Client: The target is a DUF3857 domain-containing protein from Flavobacteriaceae; the stretch shown may be one domain of it.

Target sequence: MRTLTITIIYLISLNVFSQKIKTQYFFINEKDSLIQKQESTKENKFQGYKIINEDRIIKEYIRSSKIDADDIEIDVFDSLSFTYNEKNDIIVTHSFIKNLNIIRTRKEFFKRNVDFDETKNRFIFIIPIKCNKYILRKVRPLISE

Starting binder, 72 residues: DEEIIILIIFLKIKIISIQKKIKKLYDQVEFPNDDDDGGKELMEEVLESLGLIDELKQTKLQNEIAIEILNS

This is the structural model for those sequences.
């Protein structure tokens, strides 16, 4: 049965893929004082972002006050750092991004239980520029070691 | 066999549809860091790094493999 064999081969070829990488989109307001951008210079070609978790003040208060942390929801990170390479940037319009699932605030970013494992996730910053245009910029989280 | 030929045509139509989707993607995107003929290969690498064409390329490859099998 050639038709059945062909159908089976086609279905098998659809299942060749092993794992999918989930793409995580973040809206970045570069005017936010708690989002610190490091730009490349002639001496240093590395570019990055440092995103500060303002909830660290709450964590220090709990520690100094001997309050049981189990009763208060706090973030475990003081800040997160990312690197990027401008050569991978693209520019898109609003129609491109309107249906994406975008993390839009720093608070959501720290609270969304984001998995920073690069084997499972890809991270893209969406940066507004003039006239309904956005930069899509791939970023890599810096591993604290 | 006419059934094999019809299936090959169907798979080729699906490949053309995928190629049109990739072309539409290139039309929606500006590449601010690319100005020369070597840039087409670089543009594809950029879209791959952003995860925008991976599934389309994999589906296209699957259909191409199926056509090769049908022609053997």
């Amino acid at each position: 049965m050639r038709t059945l064999t062909i159908t089976i081969i086609y279905l098998i070829s659809l299942n060749v893929f092993s794992q999918k990488i989930k793409t995580q989109y973040f809206f970045i307001n570069e005017k936010d004082s708690l989002i610190q951008k490091q730009e490349s210079t002639k001496e240093n070609k590395f570019q990055g972002y440092k995103i500060i978790n303002e909830d660290r003040i709450i964590k220090e208060y709990i520690r100094s006050s001997k309050i049981d942390a189990d009763d208060i929801e706090i973030d475990v990170f003081d800040s997160l750092s990312f690197t990027y390479n401008e050569k991978n940037d693209i520019i898109v319009t609003h129609s491109f991004i309107k249906n994406l699932n975008i993390i839009r605030t720093r608070k959501e970013f720290f609270k969304r239980n984001v998995d920073f494992d690069e084997t499972k996730n890809r991270f893209i910053f969406i940066i507004p520029i003039k006239c309904n245009k956005y930069i899509l910029r791939k970023v890599r989280p810096l591993i604290s070691e | 066999d006419e059934e094999i030929i019809i299936l090959i045509i169907f798979l080729k139509i699906k490949i053309i549809s995928i190629q049109k989707k990739i072309k539409k993607l290139y039309d929606q995107v500006e590449f601010p860091n690319d100005d020369d003929d070597g840039g087409k290969e670089l543009m594809e690498e950029v879209l791959e790094s952003l995860g925008l064409i991976d599934e389309l390329k994999q589906t296209k490859l699957q259909n191409e493999i199926a056509i090769e099998i049908l022609n053997s």

Consultant: Every structure and every ranking discussed here is computed, not measured, so whether any of these designs really binds is unknown.

Client: Trial 1 applies V46L+L50I+G51A+I69L to the starting design, which is the first template. What do the old residues touch?

Consultant: On the binder's second helix, V46 rests on the target's N88, and L50 sits among I90, I124 and K138. G51, in the loop that follows, only brushes R122, while I69 on the third helix has no lasting contact. The variant ranks far worse, so the template stays. The model no longer settles on a placement against the target. Reshaping the apolar side chains at 46 and 50 may spoil their fit, but the four changes can't be separated.

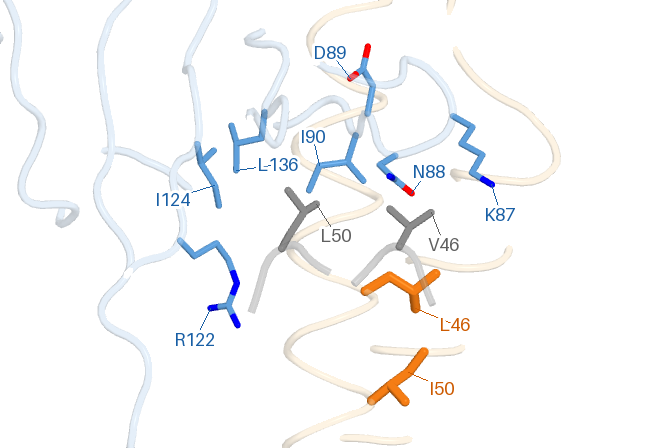
V46L and L50I in orange, with the old side chains in gray and the target's K87, N88, D89, I90, R122, I124 and L136 in blue; the variant is laid onto the template's pose. Here and below, any dashes link polar atoms that lie close in one sampled model; the text goes by what most predictions agree on, which may be fewer bonds.

Client: Trial 2 is a single change, V29Y, in the loop after the first helix. V29 lies against the target's I90 and F96. Does a large aromatic ring do better there?

Consultant: It ranks worse, and V29 stays. Y29 still meets I90 but loses F96, and the whole pose shifts. Nearby, F31 lets go of I90, and P32 of D89 and I91; small gains at I4 and E30 don't make up for it. The likely reason is size: tyrosine is much bulkier than valine, and the loop seems to move to make room.

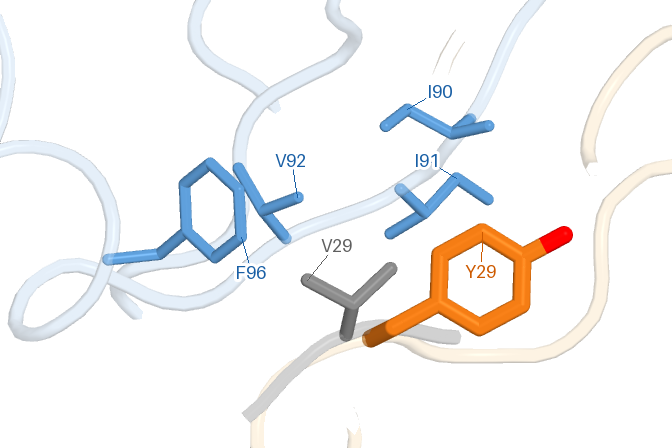
V29Y beside the target's I90, I91, V92 and F96.

Client: Trial 3 is N33D, in the same loop. What would be given up?

Consultant: N33's side chain hydrogen-bonds to the backbone of the target's E86, and the residue also rests on K87. Even so, the variant ranks far better and becomes the template. D33 itself has no lasting contact with the target, so the contacts at this position don't explain the gain. What appears instead is at Q28, at the end of the first helix, which now hydrogen-bonds with T93, backbone to backbone and otherwise, and lies against it. Q62 loses its contact with L14.

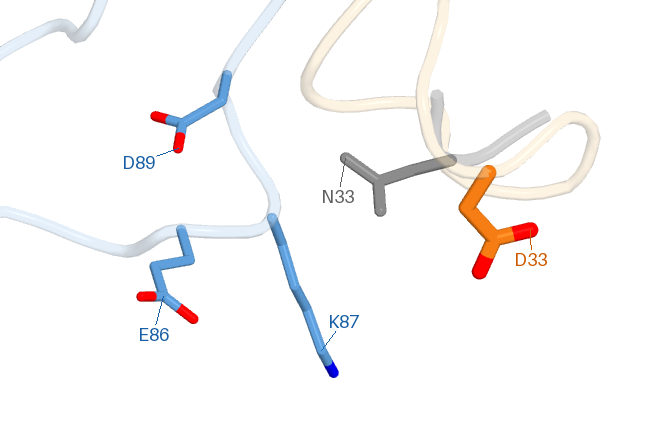
N33D near the target's E86, K87 and D89.

Client: Trial 4 combines D33N+D36E+E41R+V46I, so asparagine returns at 33. What do the template's residues do there?

Consultant: D33 and E41 have no lasting contact. D36, early in the second helix, lies against the target's K87, and V46 against F96. Together the four changes rank better, and all four are carried into the new template. N33 now hydrogen-bonds through its side chain to the backbone of E86 and K87. E36 touches nothing lasting, and R41 just grazes N88. I46 reaches both F96 and I124, as might be expected of a slightly larger apolar side chain. That is a plausible contributor, but no variant isolates it.

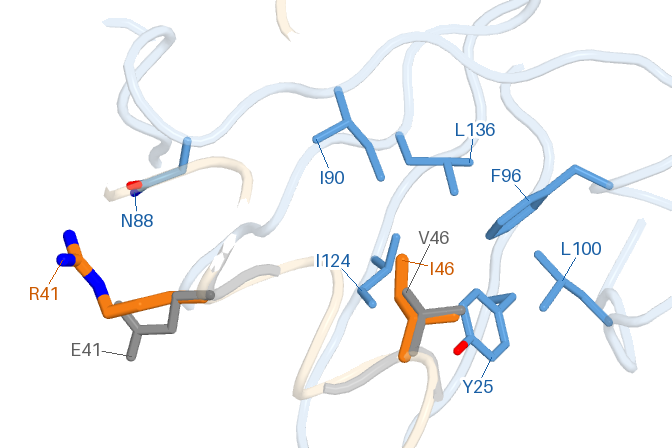
V46I and E41R near the target's Y25, N88, I90, F96, L100, I124 and L136.

Client: Trial 5 changes only F31K. F31 is the loop residue lying against the target's I90. Could a lysine serve?

Consultant: It ranks far worse, and F31 is kept. The model finds no settled placement for this variant, so there are no new contacts to read. The chemistry suggests a reason: lysine puts a positive charge where an aromatic ring was resting on an apolar isoleucine.

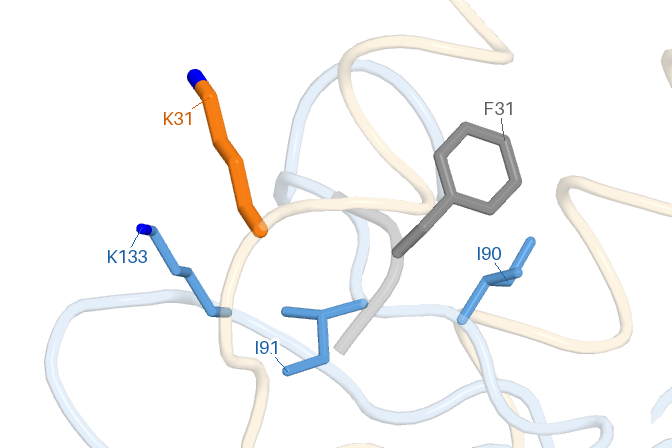
F31K near the target's I90, I91 and K133, with the variant laid onto the template's pose.

Client: Trial 6 is Q62Y, on the third helix. Q62 has no lasting contact in the template. Does a tyrosine find one?

Consultant: It does, lying against the target's Y10 and S13, and V29 also gains V92. Yet the ranking is about the same, and the template keeps Q62. Extra contact out here doesn't seem to add much to the predicted binding.

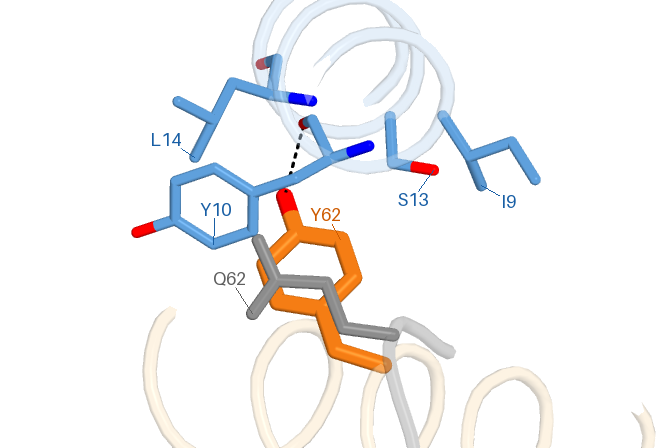
Q62Y near the target's I9, Y10, S13 and L14.

Client: Trial 7 brings D1E+P32S+E45I+I46M. Which of those residues are busy?

Consultant: Three of them. P32 lies against the target's D89, I90 and I91. E45, on the second helix, forms salt bridges with R122 and K138, and I46 covers F96 and I124. D1 is idle. The outcome is far worse, and nothing is carried forward. The predicted placement falls apart, so no new contacts can be described. Losing E45's negative charge beside two positive residues is a likely part of it, though the changes at 32 and 46 may matter as much.

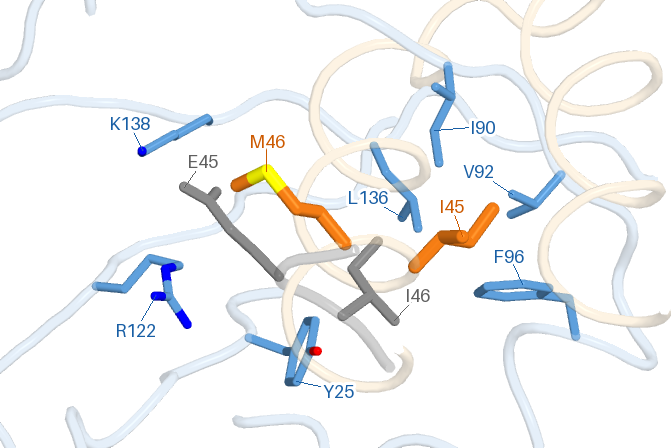
E45I and I46M near the target's Y25, I90, V92, F96, R122, L136 and K138, with the variant laid onto the template's pose.

Client: Trial 8 is E30F+E45D+L61M+Q62T. E30 is in the loop, and the others are on the second and third helices.

Consultant: E30 pairs backbone to backbone with the target's I91, rests on it, and makes a salt bridge with K133. E45 holds R122 and K138, as before. L61 and Q62 have no lasting contacts. This combination ranks far worse, and the template is unchanged. Again the model gives no settled placement. Phenylalanine cannot form the salt bridge to K133, which may be the main loss, but the trial doesn't isolate it.

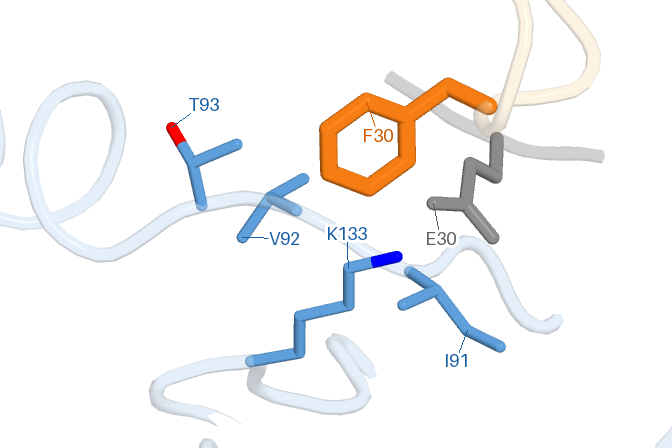
E30F near the target's I91, V92, T93 and K133, with the variant laid onto the template's pose.

Client: Trial 9 is E3R+G39A+E45R+D54W. That reverses the charge at 45 and removes an acid from the third helix.

Consultant: In the template, E45 bridges to the target's R122 and K138, and D54 to K20. G39 only skims K87 to I90, and E3 touches nothing. The result is worse, and the template stands. R45 now crowds R122, W54 leans on N15 instead of pairing with K20, and A39 meets N88. L42 loses L136 and P32 loses I90, while V29 gains V92 and L50 gains N99. Like charges at 45 and R122 probably repel, which fits the drop without proving its cause.

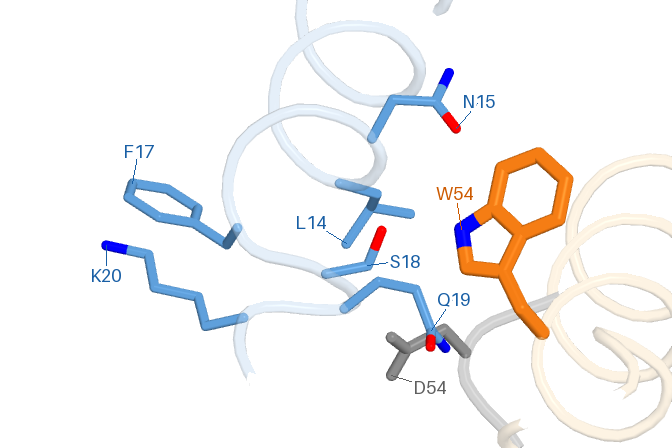
D54W near the target's L14, N15, F17, S18, Q19 and K20.

Client: Trial 10 is D27E+S49D+L50M+N63L. What is at stake?

Consultant: Mostly S49, which lies against the target's T23 and hydrogen-bonds to Y25. L50 just grazes N99 and L100, and D27 and N63 are free of the target. The variant ranks far worse and is dropped. That is surprising from the new contacts alone: D49 makes a salt bridge with K138, and M50 lies against I90, I124, L136, R137 and K138. But the pose shifts, and Q28 loses all its contacts with T93. The contacts don't settle which change is responsible.

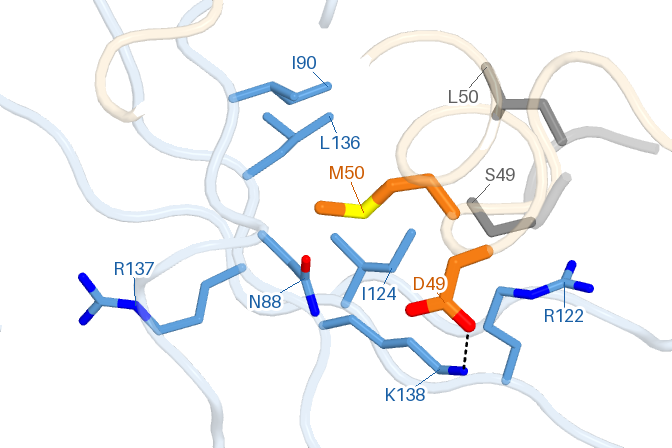
S49D and L50M near the target's N88, I90, R122, I124, L136, R137 and K138, with the old binder laid onto the new pose.

Client: Trial 11 is L7I+F31Y+N33Q+L42W. Three of these sit at the interface, don't they?

Consultant: Yes. F31 rests on the target's I90, N33 bonds to the backbone of E86 and K87, and L42, on the second helix, nestles among I90, I124 and L136. L7 is idle. The four together rank far worse, so the template holds. Y31 still meets I90. Q33 keeps K87 but loses the hydrogen bonds. W42 bonds to the backbone of N88 and touches I90, I124 and K138, but no longer L136. So much contact survives that it doesn't explain the size of the drop.

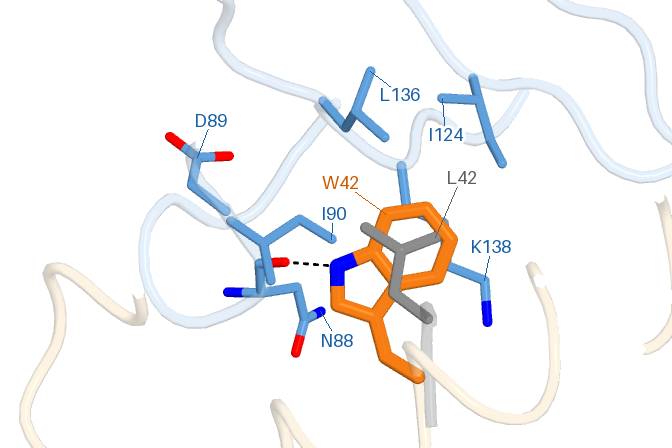
L42W near the target's N88, D89, I90, I124, L136 and K138.

Client: Trial 12 tests I46F alone. I46 covers the target's F96 and I124. Would a ring stack up better?

Consultant: No, it ranks far worse, and I46 remains. F46 lies against Y25, F96 and L100 but gives up I124. Q28 also loses its backbone pairing with T93 and its contact with S95. The ring is probably too bulky for this spot and disturbs its neighbours.

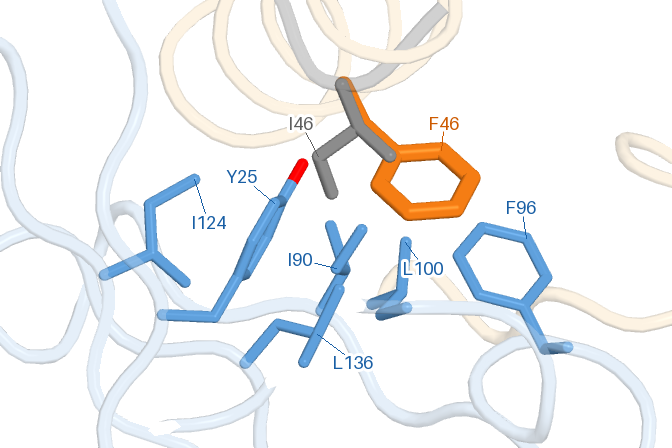
I46F near the target's Y25, I90, F96, L100, I124 and L136.

Client: Trial 13 is A66I, on the third helix, where A66 has no lasting contact.

Consultant: The ranking is about the same, and A66 stays. I66 makes no lasting contact either, which fits a position that matters little to the interface.

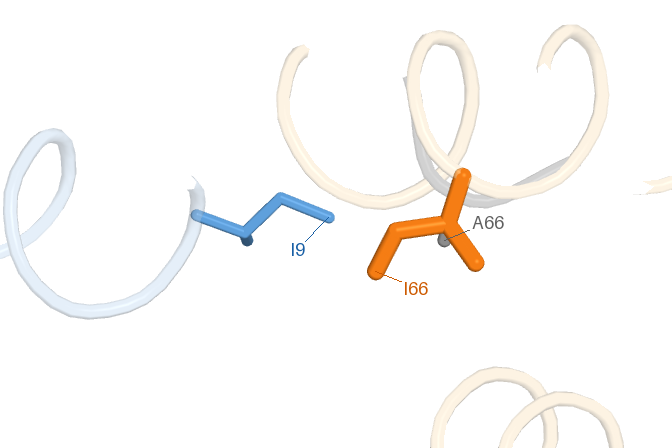
A66I near the target's I9.

Client: Trial 14 is L25M+E45D+Q58R+I69A. L25 lies against the target's F96, E45 bridges to R122 and K138, and the other two touch nothing.

Consultant: There is no real difference in ranking, and the template is retained. M25 holds F96 and adds N99, while D45 keeps both salt bridges. R58 reaches I12, S13 and N15, and A69 meets T5. Against that, Q28 loses a hydrogen bond to T93 and P32 loses I90. Aspartate carries the same charge as glutamate, which may be why 45 tolerates it here.

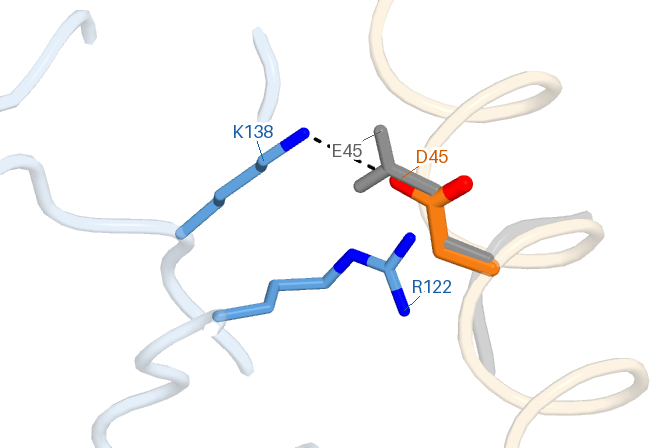
E45D near the target's R122 and K138.

Client: Trial 15 is Q28E+G38N+G39S+I69L. How much does Q28 do?

Consultant: A great deal. It pairs backbone to backbone with the target's T93, hydrogen-bonds to T93, S95 and the backbone of F96, and lies against all three. G38 and G39 only skim the target, and I69 is idle. The combination ranks far worse, and the template is kept. The model offers no stable placement. Glutamate brings a charge where a neutral polar side chain fits well, a likely problem, though the glycine changes could contribute.

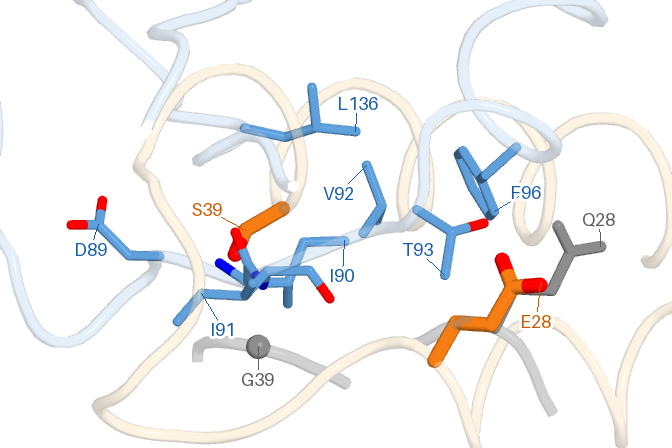
Q28E and G39S near the target's D89, I90, I91, V92, T93, F96 and L136, with the variant laid onto the template's pose.

Client: Trial 16 is V29M+P32R+D35Y+E48D. What do those residues hold?

Consultant: V29 sits on the target's I90 and F96, and P32 on D89, I90 and I91. E48 makes a salt bridge with R122, and D35 just grazes K87. This ranks far worse, and none of it is kept. No dependable placement remains. Arginine at 32 would put a long charged chain against isoleucines, a plausible fault among four changes.

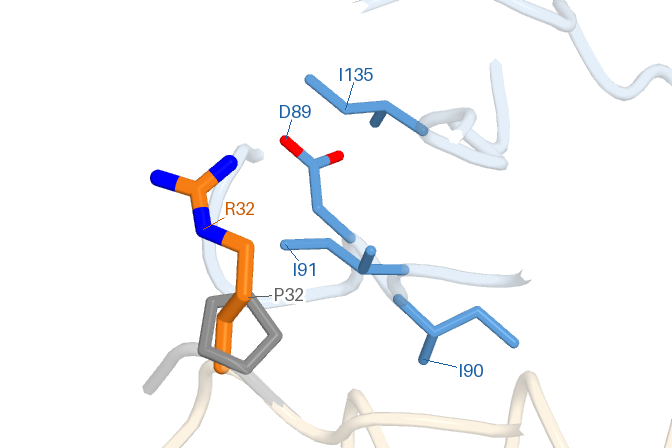
P32R near the target's D89, I90, I91 and I135, with the variant laid onto the template's pose.

Client: So which design ends up best?

Consultant: The one from trial 4, which ranks far better than the start. With N33 restored, it differs from the start by D36E+E41R+V46I.

Best design: DEEIIILIIFLKIKIISIQKKIKKLYDQVEFPNDDEDGGKRLMEEILESLGLIDELKQTKLQNEIAIEILNS

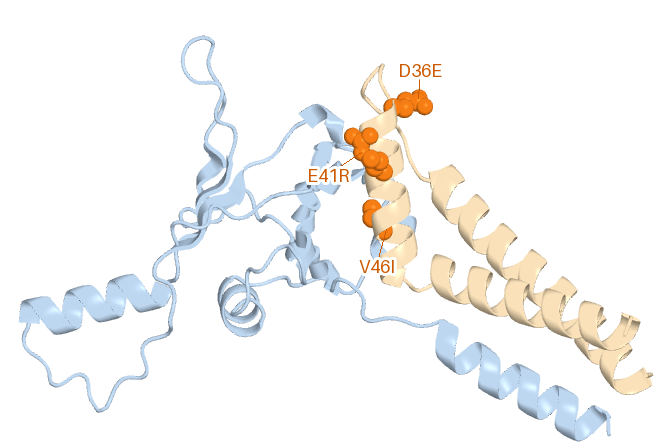
The whole final complex, with the target in pale blue, the binder in pale orange, and the side chains that differ from the start as orange spheres.

Client: What, then, does this target want from a binder?

Consultant: The predictions favor a compact apolar patch flanked by acids. V29, F31, P32, L42 and I46 cover the target's I90, I91, F96, I124 and L136. The single changes are clearest: avoid tyrosine at 29, lysine at 31 and phenylalanine at 46. At 46, isoleucine is the favored choice, though it arrived with other changes. Substitutions at 32 and 42 fare badly only in combinations, so caution there is provisional.

Around that patch, acids suit the target's basic residues: E30 faces K133, E45 faces R122 and K138, E48 faces R122, and D54 faces K20. Aspartate at 45 passes in one combination and fails in another that also loses E30; arginine or isoleucine there appears only in losing groups. Q28 should probably stay neutral and polar to serve T93 and S95, and S49 small and polar beside T23 and Y25.

Position 33 remains unsettled, since aspartate and asparagine each appear in an improved design. On the third helix, Q62Y and A66I change little, so effort is better spent on the loop and second helix.